Engineer: This site on a cnidarian UspA domain-containing protein mixes greasy loop and helix surfaces with acidic, basic and hydroxyl groups. How does a 91-residue helical minibinder cover the first without burying the rest unpaired?

The target is: MASKGNLNLLCVDGSSHSDRAFEWYSSHYHREGDRIGICTIHEIPYVPMGLYEDGLMLSEAAYPQLLNDSVNKSKEICETFKQRCLDIAKVNPEIYCITAEDSVGNTICKVAKDNNASTIIIGQRGLGAIRRTLLGSVSDYVVHHSHIPTIVVPATQ

The starting binder is: GLKELKKLFVKSFKALVELQQNPNVEDYDEKLMEIVDGFIEVIENAKGDPELVKGAILAGKYAANKIKNQEISDEYRDEVYDLEYEVEKSQ

Predicted structure:
Amino acid sequence: MASKGNLNLLCVDGSSHSDRAFEWYSSHYHREGDRIGICTIHEIPYVPMGLYEDGLMLSEAAYPQLLNDSVNKSKEICETFKQRCLDIAKVNPEIYCITAEDSVGNTICKVAKDNNASTIIIGQRGLGAIRRTLLGSVSDYVVHHSHIPTIVVPATQ
Amino acid sequence: GLKELKKLFVKSFKALVELQQNPNVEDYDEKLMEIVDGFIEVIENAKGDPELVKGAILAGKYAANKIKNQEISDEYRDEVYDLEYEVEKSQ
């Protein structure tokens, strides 16, 4: 697709970190003609096979409910950020709501590469961390493996 | 030991499923915090059982994400992600 603007891929998960990343992006980095990709990755809870106790509640009966809840949460996050893109940036974003099969970081890298993202925007993790200056596991993975310019939006001081 | 950590995983996961089925209970966030604390204890102490640790990481992330208070949710999510990172580096 010739003449499309740069694709800026925003990785969001409904946390305050991703809210902050979006606010920074819309205020400081977004340019007229840029495309926005909203990327939300969800993971499905896993119960080790040897821990089934008291029947199907821990495994077979629980999985469909947990899967559906995870997918619905991701859709809500995507819709929230889609509306923010329309309201604030005046852009209808491209939506990537993906189930992780490996890891969140790996999945972000694949989405960015497959769609020729110019830039990845991701939040730094917050104050619950062991050290406040460390990248979170997802942002650290993306910086090391995506080979795409990555902007890590820091937590507030 | 490991047997006690497996019991803790099962207890925490059962509590999570029950809470998902009845989300309008009093002290919802407090109950989730206890659930995530259980998974964190498993992650920290069961490193000899990679499947148990993997299960606890994924369930812990899910439970932390359900916490309604955003600051508390962020703190617990960050804690589980930090533990996941440490596990990945040690493997």

Analyst: Every structure and effect here is computed, and none is measured. Each step is compared with the reference, the best design so far.

Engineer: Do K to A at position 6, V to I at position 10, Y to M at position 62 and D to T at position 74 make the binder stick better?

Analyst: No, predicted binding is worse. I10 reaches more of the target's loop, but A6 nearly lets go of target L51. M62 and T74 lose hydrogen bonds to target D69 and S16, respectively, and any of these losses could contribute.

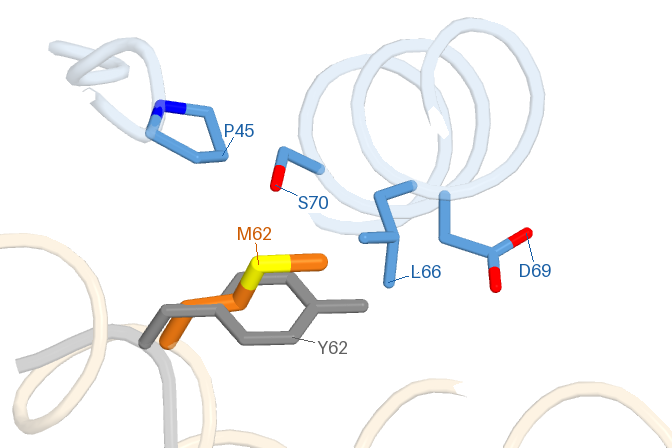
Y to M at position 62 near target P45, L66 and D69, with the old side chain gray, the new one orange and target residues blue. In every panel, a dashed line is a polar contact in that particular model; only those that persist from model to model count as bonds in the text.

Engineer: Is the version with Q to M at position 20 and K to A at position 54 a better binder?

Analyst: No, it is predicted to be poorer. M20 settles against target L66, which glutamine only grazed, but A54 largely leaves target Y46. Lysine's long carbon chain can cover an aromatic ring, so shortening it may be the cost.

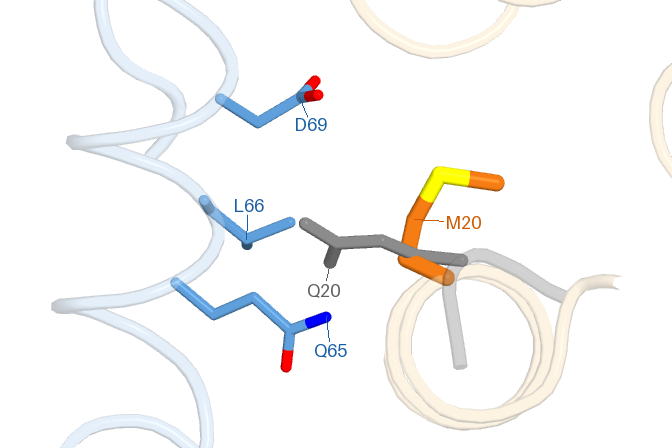
Q to M at position 20 near target Q65, L66 and D69.

Engineer: Do G to A at position 55, Y to A at position 62, K to R at position 66 and Y to M at position 81 strengthen or weaken the complex?

Analyst: Neither, in the prediction. A62 and R66 give up the bonds to target D69, and M81 leaves target S137 and V138. New packing, including A55 against target Y46 and P48, may compensate.

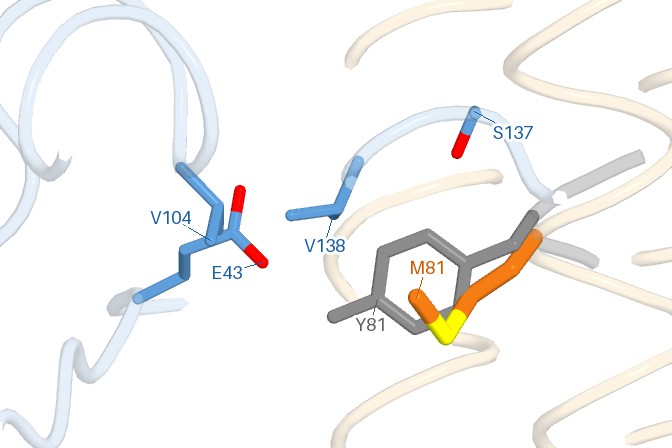
Y to M at position 81 near target S137 and V138.

Engineer: Does binding improve with V to E at position 10, K to H at position 66, D to A at position 74 and E to R at position 84?

Analyst: No, predicted binding is far worse, and the binder has no reliable placement from which to read contacts. Plausibly, charge is unwelcome where V10 met target L51, and alanine cannot replace D74's hydrogen bonds to target S16.

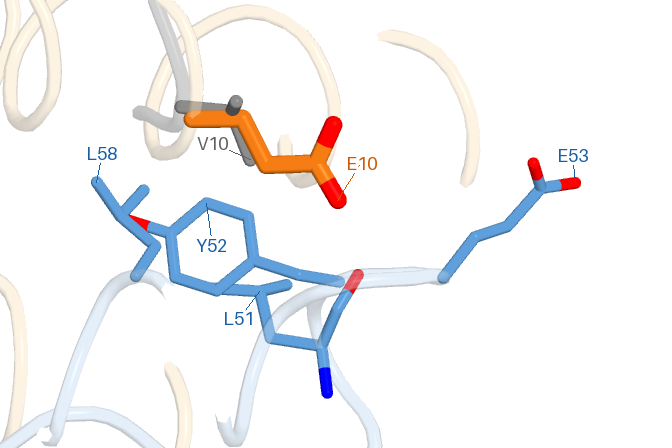
V to E at position 10 near target L51, Y52 and E53.

Engineer: Is the binder better with K to L at position 6, E to I at position 18, R to L at position 77 and E to D at position 84?

Analyst: No, it is modelled as poorer. L6 still meets target L51, I18 stays off the interface, and D84 escapes the like charge of target E43. The likeliest cost is on helix 4, where leucine cannot replace R77's salt bridge to target D13.

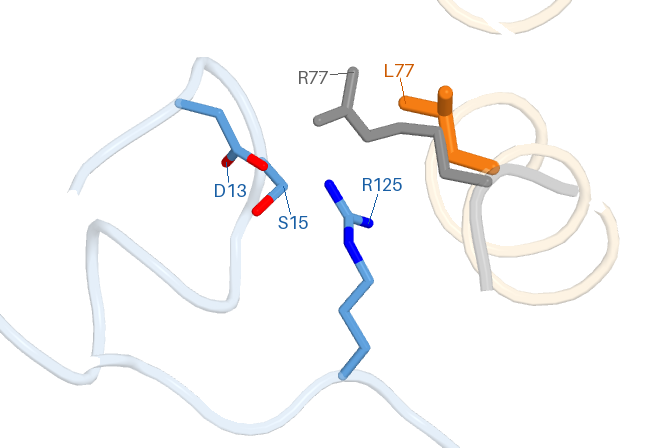
R to L at position 77 near target D13, S15 and R125.

Engineer: What do K to R at position 14 and E to V at position 51 do to the complex?

Analyst: They are predicted to weaken it. R14 trades a salt bridge with target D54 for a hydrogen bond to the backbone of target G55. V51 touches target P48 but cannot accept a hydrogen bond from target Y46 as glutamate can.

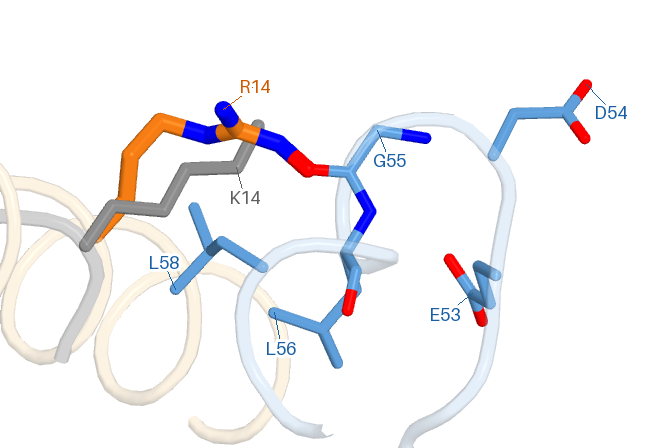
K to R at position 14 near target D54 and G55.

Engineer: Do E to K at position 44 and K to F at position 66 help the binder stick?

Analyst: Yes, predicted binding improves, and this becomes the reference. On helix 3, F66 replaces a salt bridge to target D69 with packing against target D69 and K73. Binder Y62 shifts its hydrogen bond from target D69 to the backbone of target L66. A ring may suit this spot because even charged residues offer carbon surface. K44 makes no steady contact, though an indirect contribution is possible.

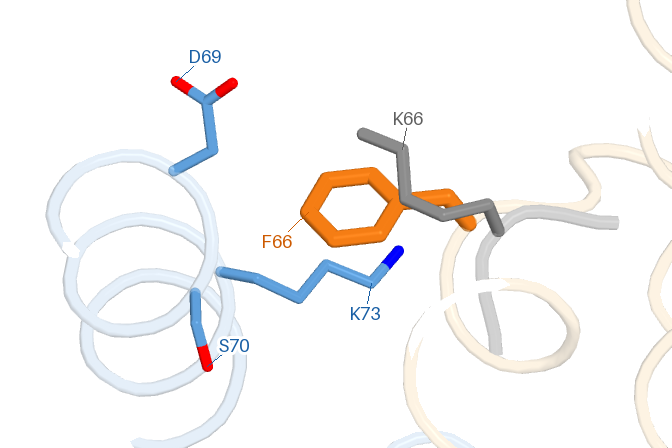
K to F at position 66 near target D69, S70 and K73.

Engineer: Does a version with Q to M at position 20, F to Y at position 39, G to A at position 60 and N to L at position 65 beat that reference?

Analyst: Yes, it is the better binder in the prediction, and all these substitutions carry forward. M20 lies against target L66 and L65 against target K73, putting nonpolar side chains where amides were. Y39 and A60 stay off the target, though alanine may steady helix 3. M20 also appeared in a poorer design, so it cannot simply take the credit.

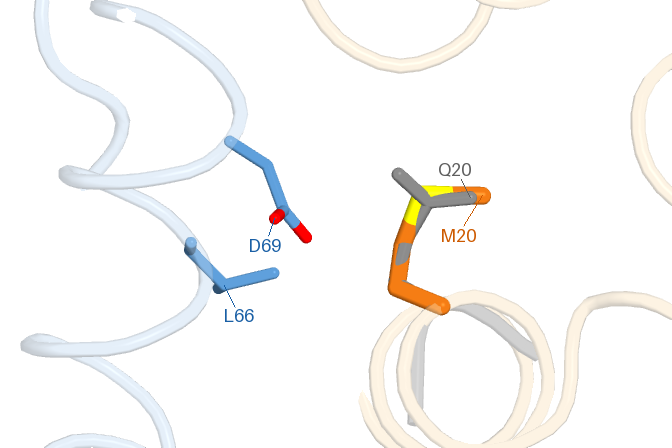
Q to M at position 20 near target L66 and D69.

Engineer: Is the complex stronger or weaker with K to R at position 6, F to L at position 13, V to E at position 17 and D to S at position 78?

Analyst: Far weaker, as computed. R6 still meets target L51, but L13 reaches only target L58, whereas phenylalanine spanned target V47, S59 and L66. E17 bonds to target S59 yet brings charge beside target A62. S78 loses the hydrogen bond to target H17 and the salt bridge to target R125. Both ends of the interface probably suffer.

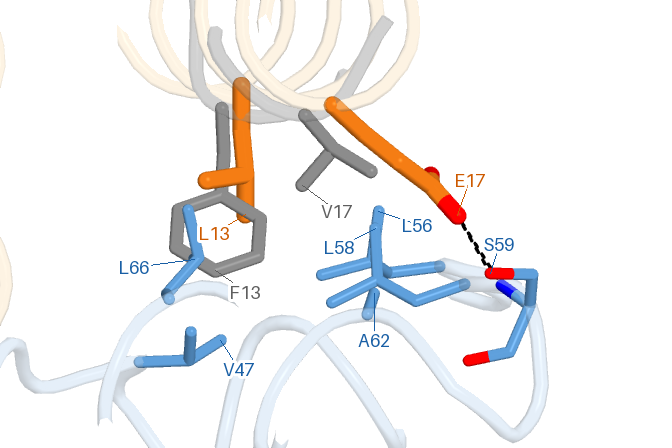
F to L at position 13 and V to E at position 17 near target V47, S59, A62 and L66.

Engineer: Do F to Y at position 13, L to F at position 58, Y to F at position 62 and F to L at position 66 improve binding?

Analyst: No, predicted binding drops, although binder F58 gains neighbours. Y13 leaves target L66 and bonds to the backbone of target L58. F62 lacks the hydroxyl that bonded to the backbone of target L66, and binder L66 hardly reaches target K73. Fit seems to matter more than greasiness alone.

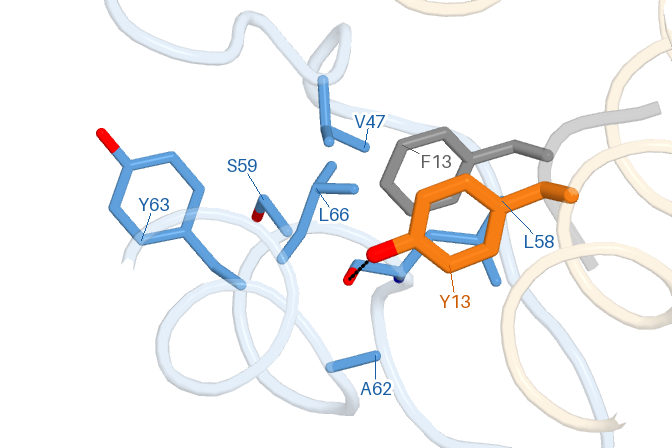
F to Y at position 13 near target V47, L58, A62 and L66.

Engineer: Is the binder better with F to Y at position 9, K to E at position 61, Y to R at position 62 and Y to D at position 85?

Analyst: No, it is predicted to be much poorer. E61 loses the salt bridge to target E43, which would now repel it. R62 abandons target P45 and L66 for hydrogen bonds to serines, Y9 slips off target V47, and D85 leaves the acidic target D140. New polar bonds apparently do not repay these losses.

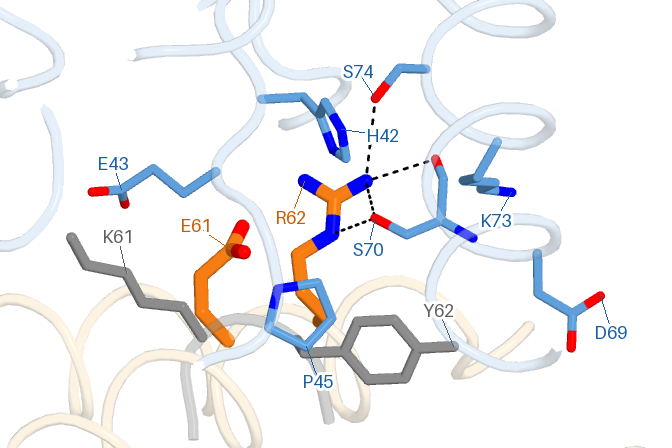
Y to R at position 62 and K to E at position 61 near target E43, P45, S70 and S74.

Engineer: Do K to E at position 14 and E to L at position 51 strengthen or weaken the complex?

Analyst: They weaken it in the model. E14 still touches target L58 but adds negative charge near an acidic loop. L51 bonds to target Y46 only through its own backbone, which may be a poor replacement for the carboxylate.

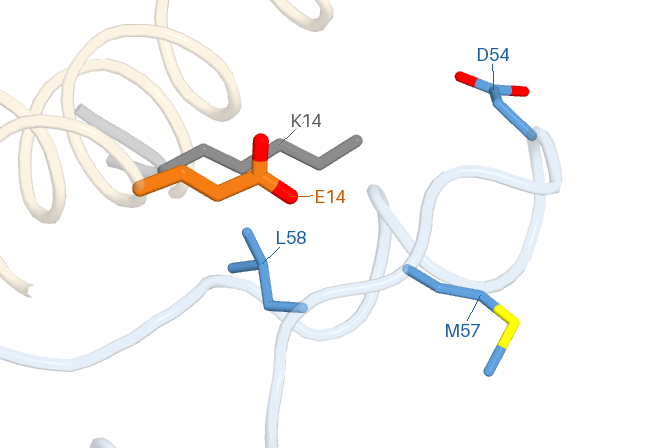
K to E at position 14 near target D54, M57 and L58.

Engineer: Does the binder stick better with E to N at position 51 and D to P at position 74?

Analyst: No, predicted binding falls sharply, with no dependable arrangement of the complex. Proline cannot reproduce D74's bonds to the side chain and backbone of target S16, and may distort helix 4. Asparagine may be too short to reach target Y46.

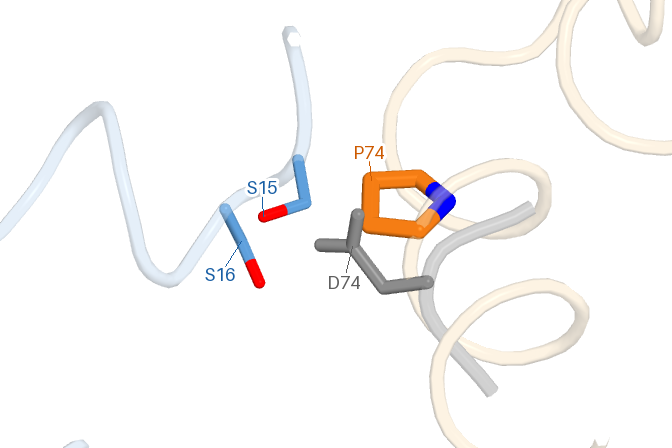
D to P at position 74 near target S15 and S16.

Engineer: Do F to I at position 9 and L to P at position 65 give a better binder?

Analyst: No, a far poorer one is predicted. F9 covered target V47, P48 and L51, while isoleucine only brushes the last. P65 makes a backbone bond to target K73 but probably disturbs helix 3, whose K54 and L58 lose contacts.

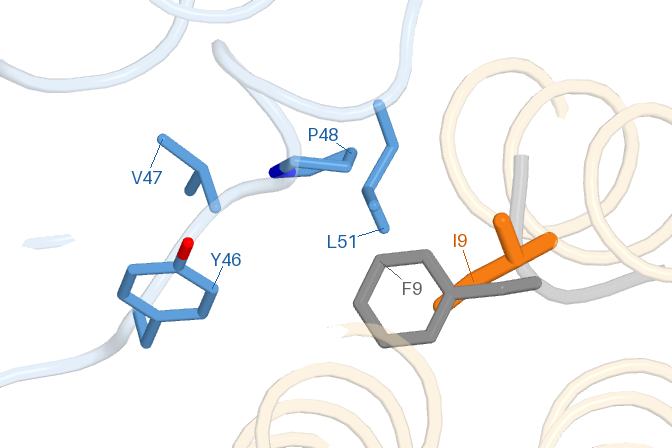
F to I at position 9 near target V47, P48 and L51.

Engineer: How does the complex respond to M to R at position 20 and Y to L at position 81?

Analyst: Its predicted strength is about the same, so the reference stays. R20 exchanges packing against target L66 for a salt bridge to target D69, perhaps an even trade. L81 rests against target R125 as tyrosine did.

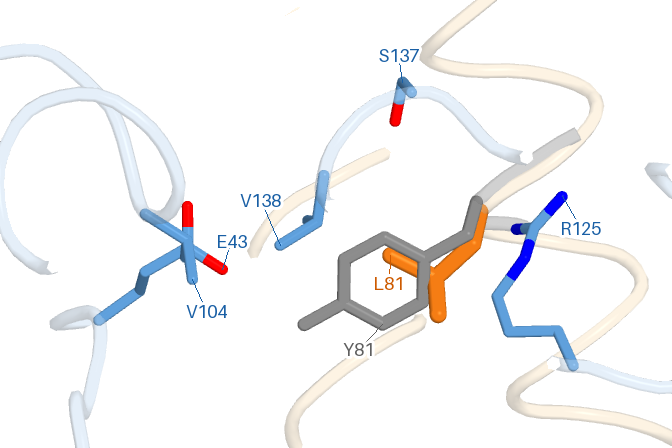
Y to L at position 81 near target R125, S137 and V138.

Engineer: Does binding improve with R to Y at position 77 and D to E at position 78?

Analyst: No, predicted binding is far worse. Y77 loses arginine's salt bridge and hydrogen bond to target D13. E78 keeps a bond to target H17, but no longer forms the salt bridge with target R125. This patch seems to need both matching charge and the right reach.

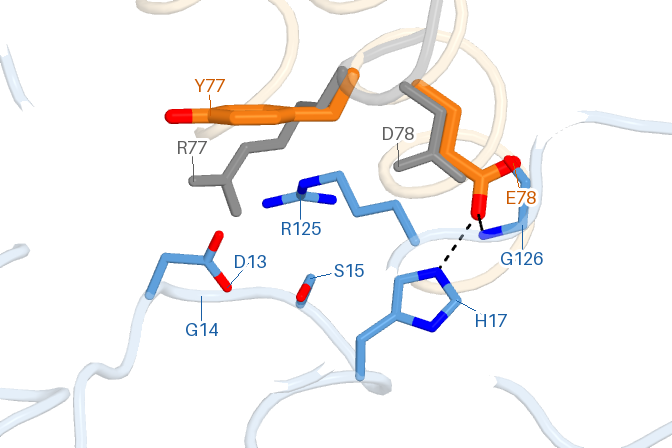
D to E at position 78 and R to Y at position 77 near target D13, H17 and R125.

Engineer: Which design comes out best overall?

Analyst: The one carrying M20, Y39, K44, A60, L65 and F66. It is predicted to bind far better than the start, with a confidently modelled interface.

Its sequence is: GLKELKKLFVKSFKALVELMQNPNVEDYDEKLMEIVDGYIEVIKNAKGDPELVKGAILAAKYAALFIKNQEISDEYRDEVYDLEYEVEKSQ

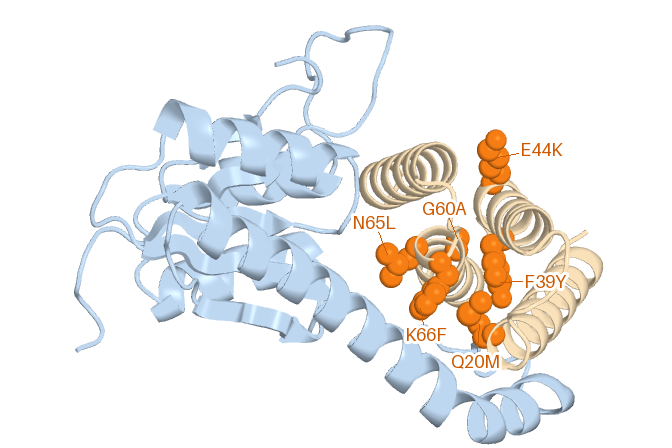
The whole final complex, with the target pale blue, the binder pale orange and side chains that differ from the start as orange spheres.

Engineer: So what does this target want from a binder?

Analyst: Substitutions came in groups, so individual roles are inferred. On helix 1, the predictions favor phenylalanines at positions 9 and 13 over the nonpolar surface around target V47, L51 and L66. On helix 3, they favor E51 bonding to target Y46, K61 pairing with target E43, and nonpolar L65 and F66 against target K73. Binder Y62 fits between target P45 and L66, though alanine is tolerated there in one combination. On helix 4, they favor precise polar partners: D74 for target S16, R77 for target D13, and D78 for target H17 and R125. Positions 20 and 81 look more forgiving.

The predictions argue against prolines in the contacting helices, smaller side chains at positions 9 and 13, acids at positions 10, 14, 17 and 61, and replacing the charged residues at positions 74, 77 and 78.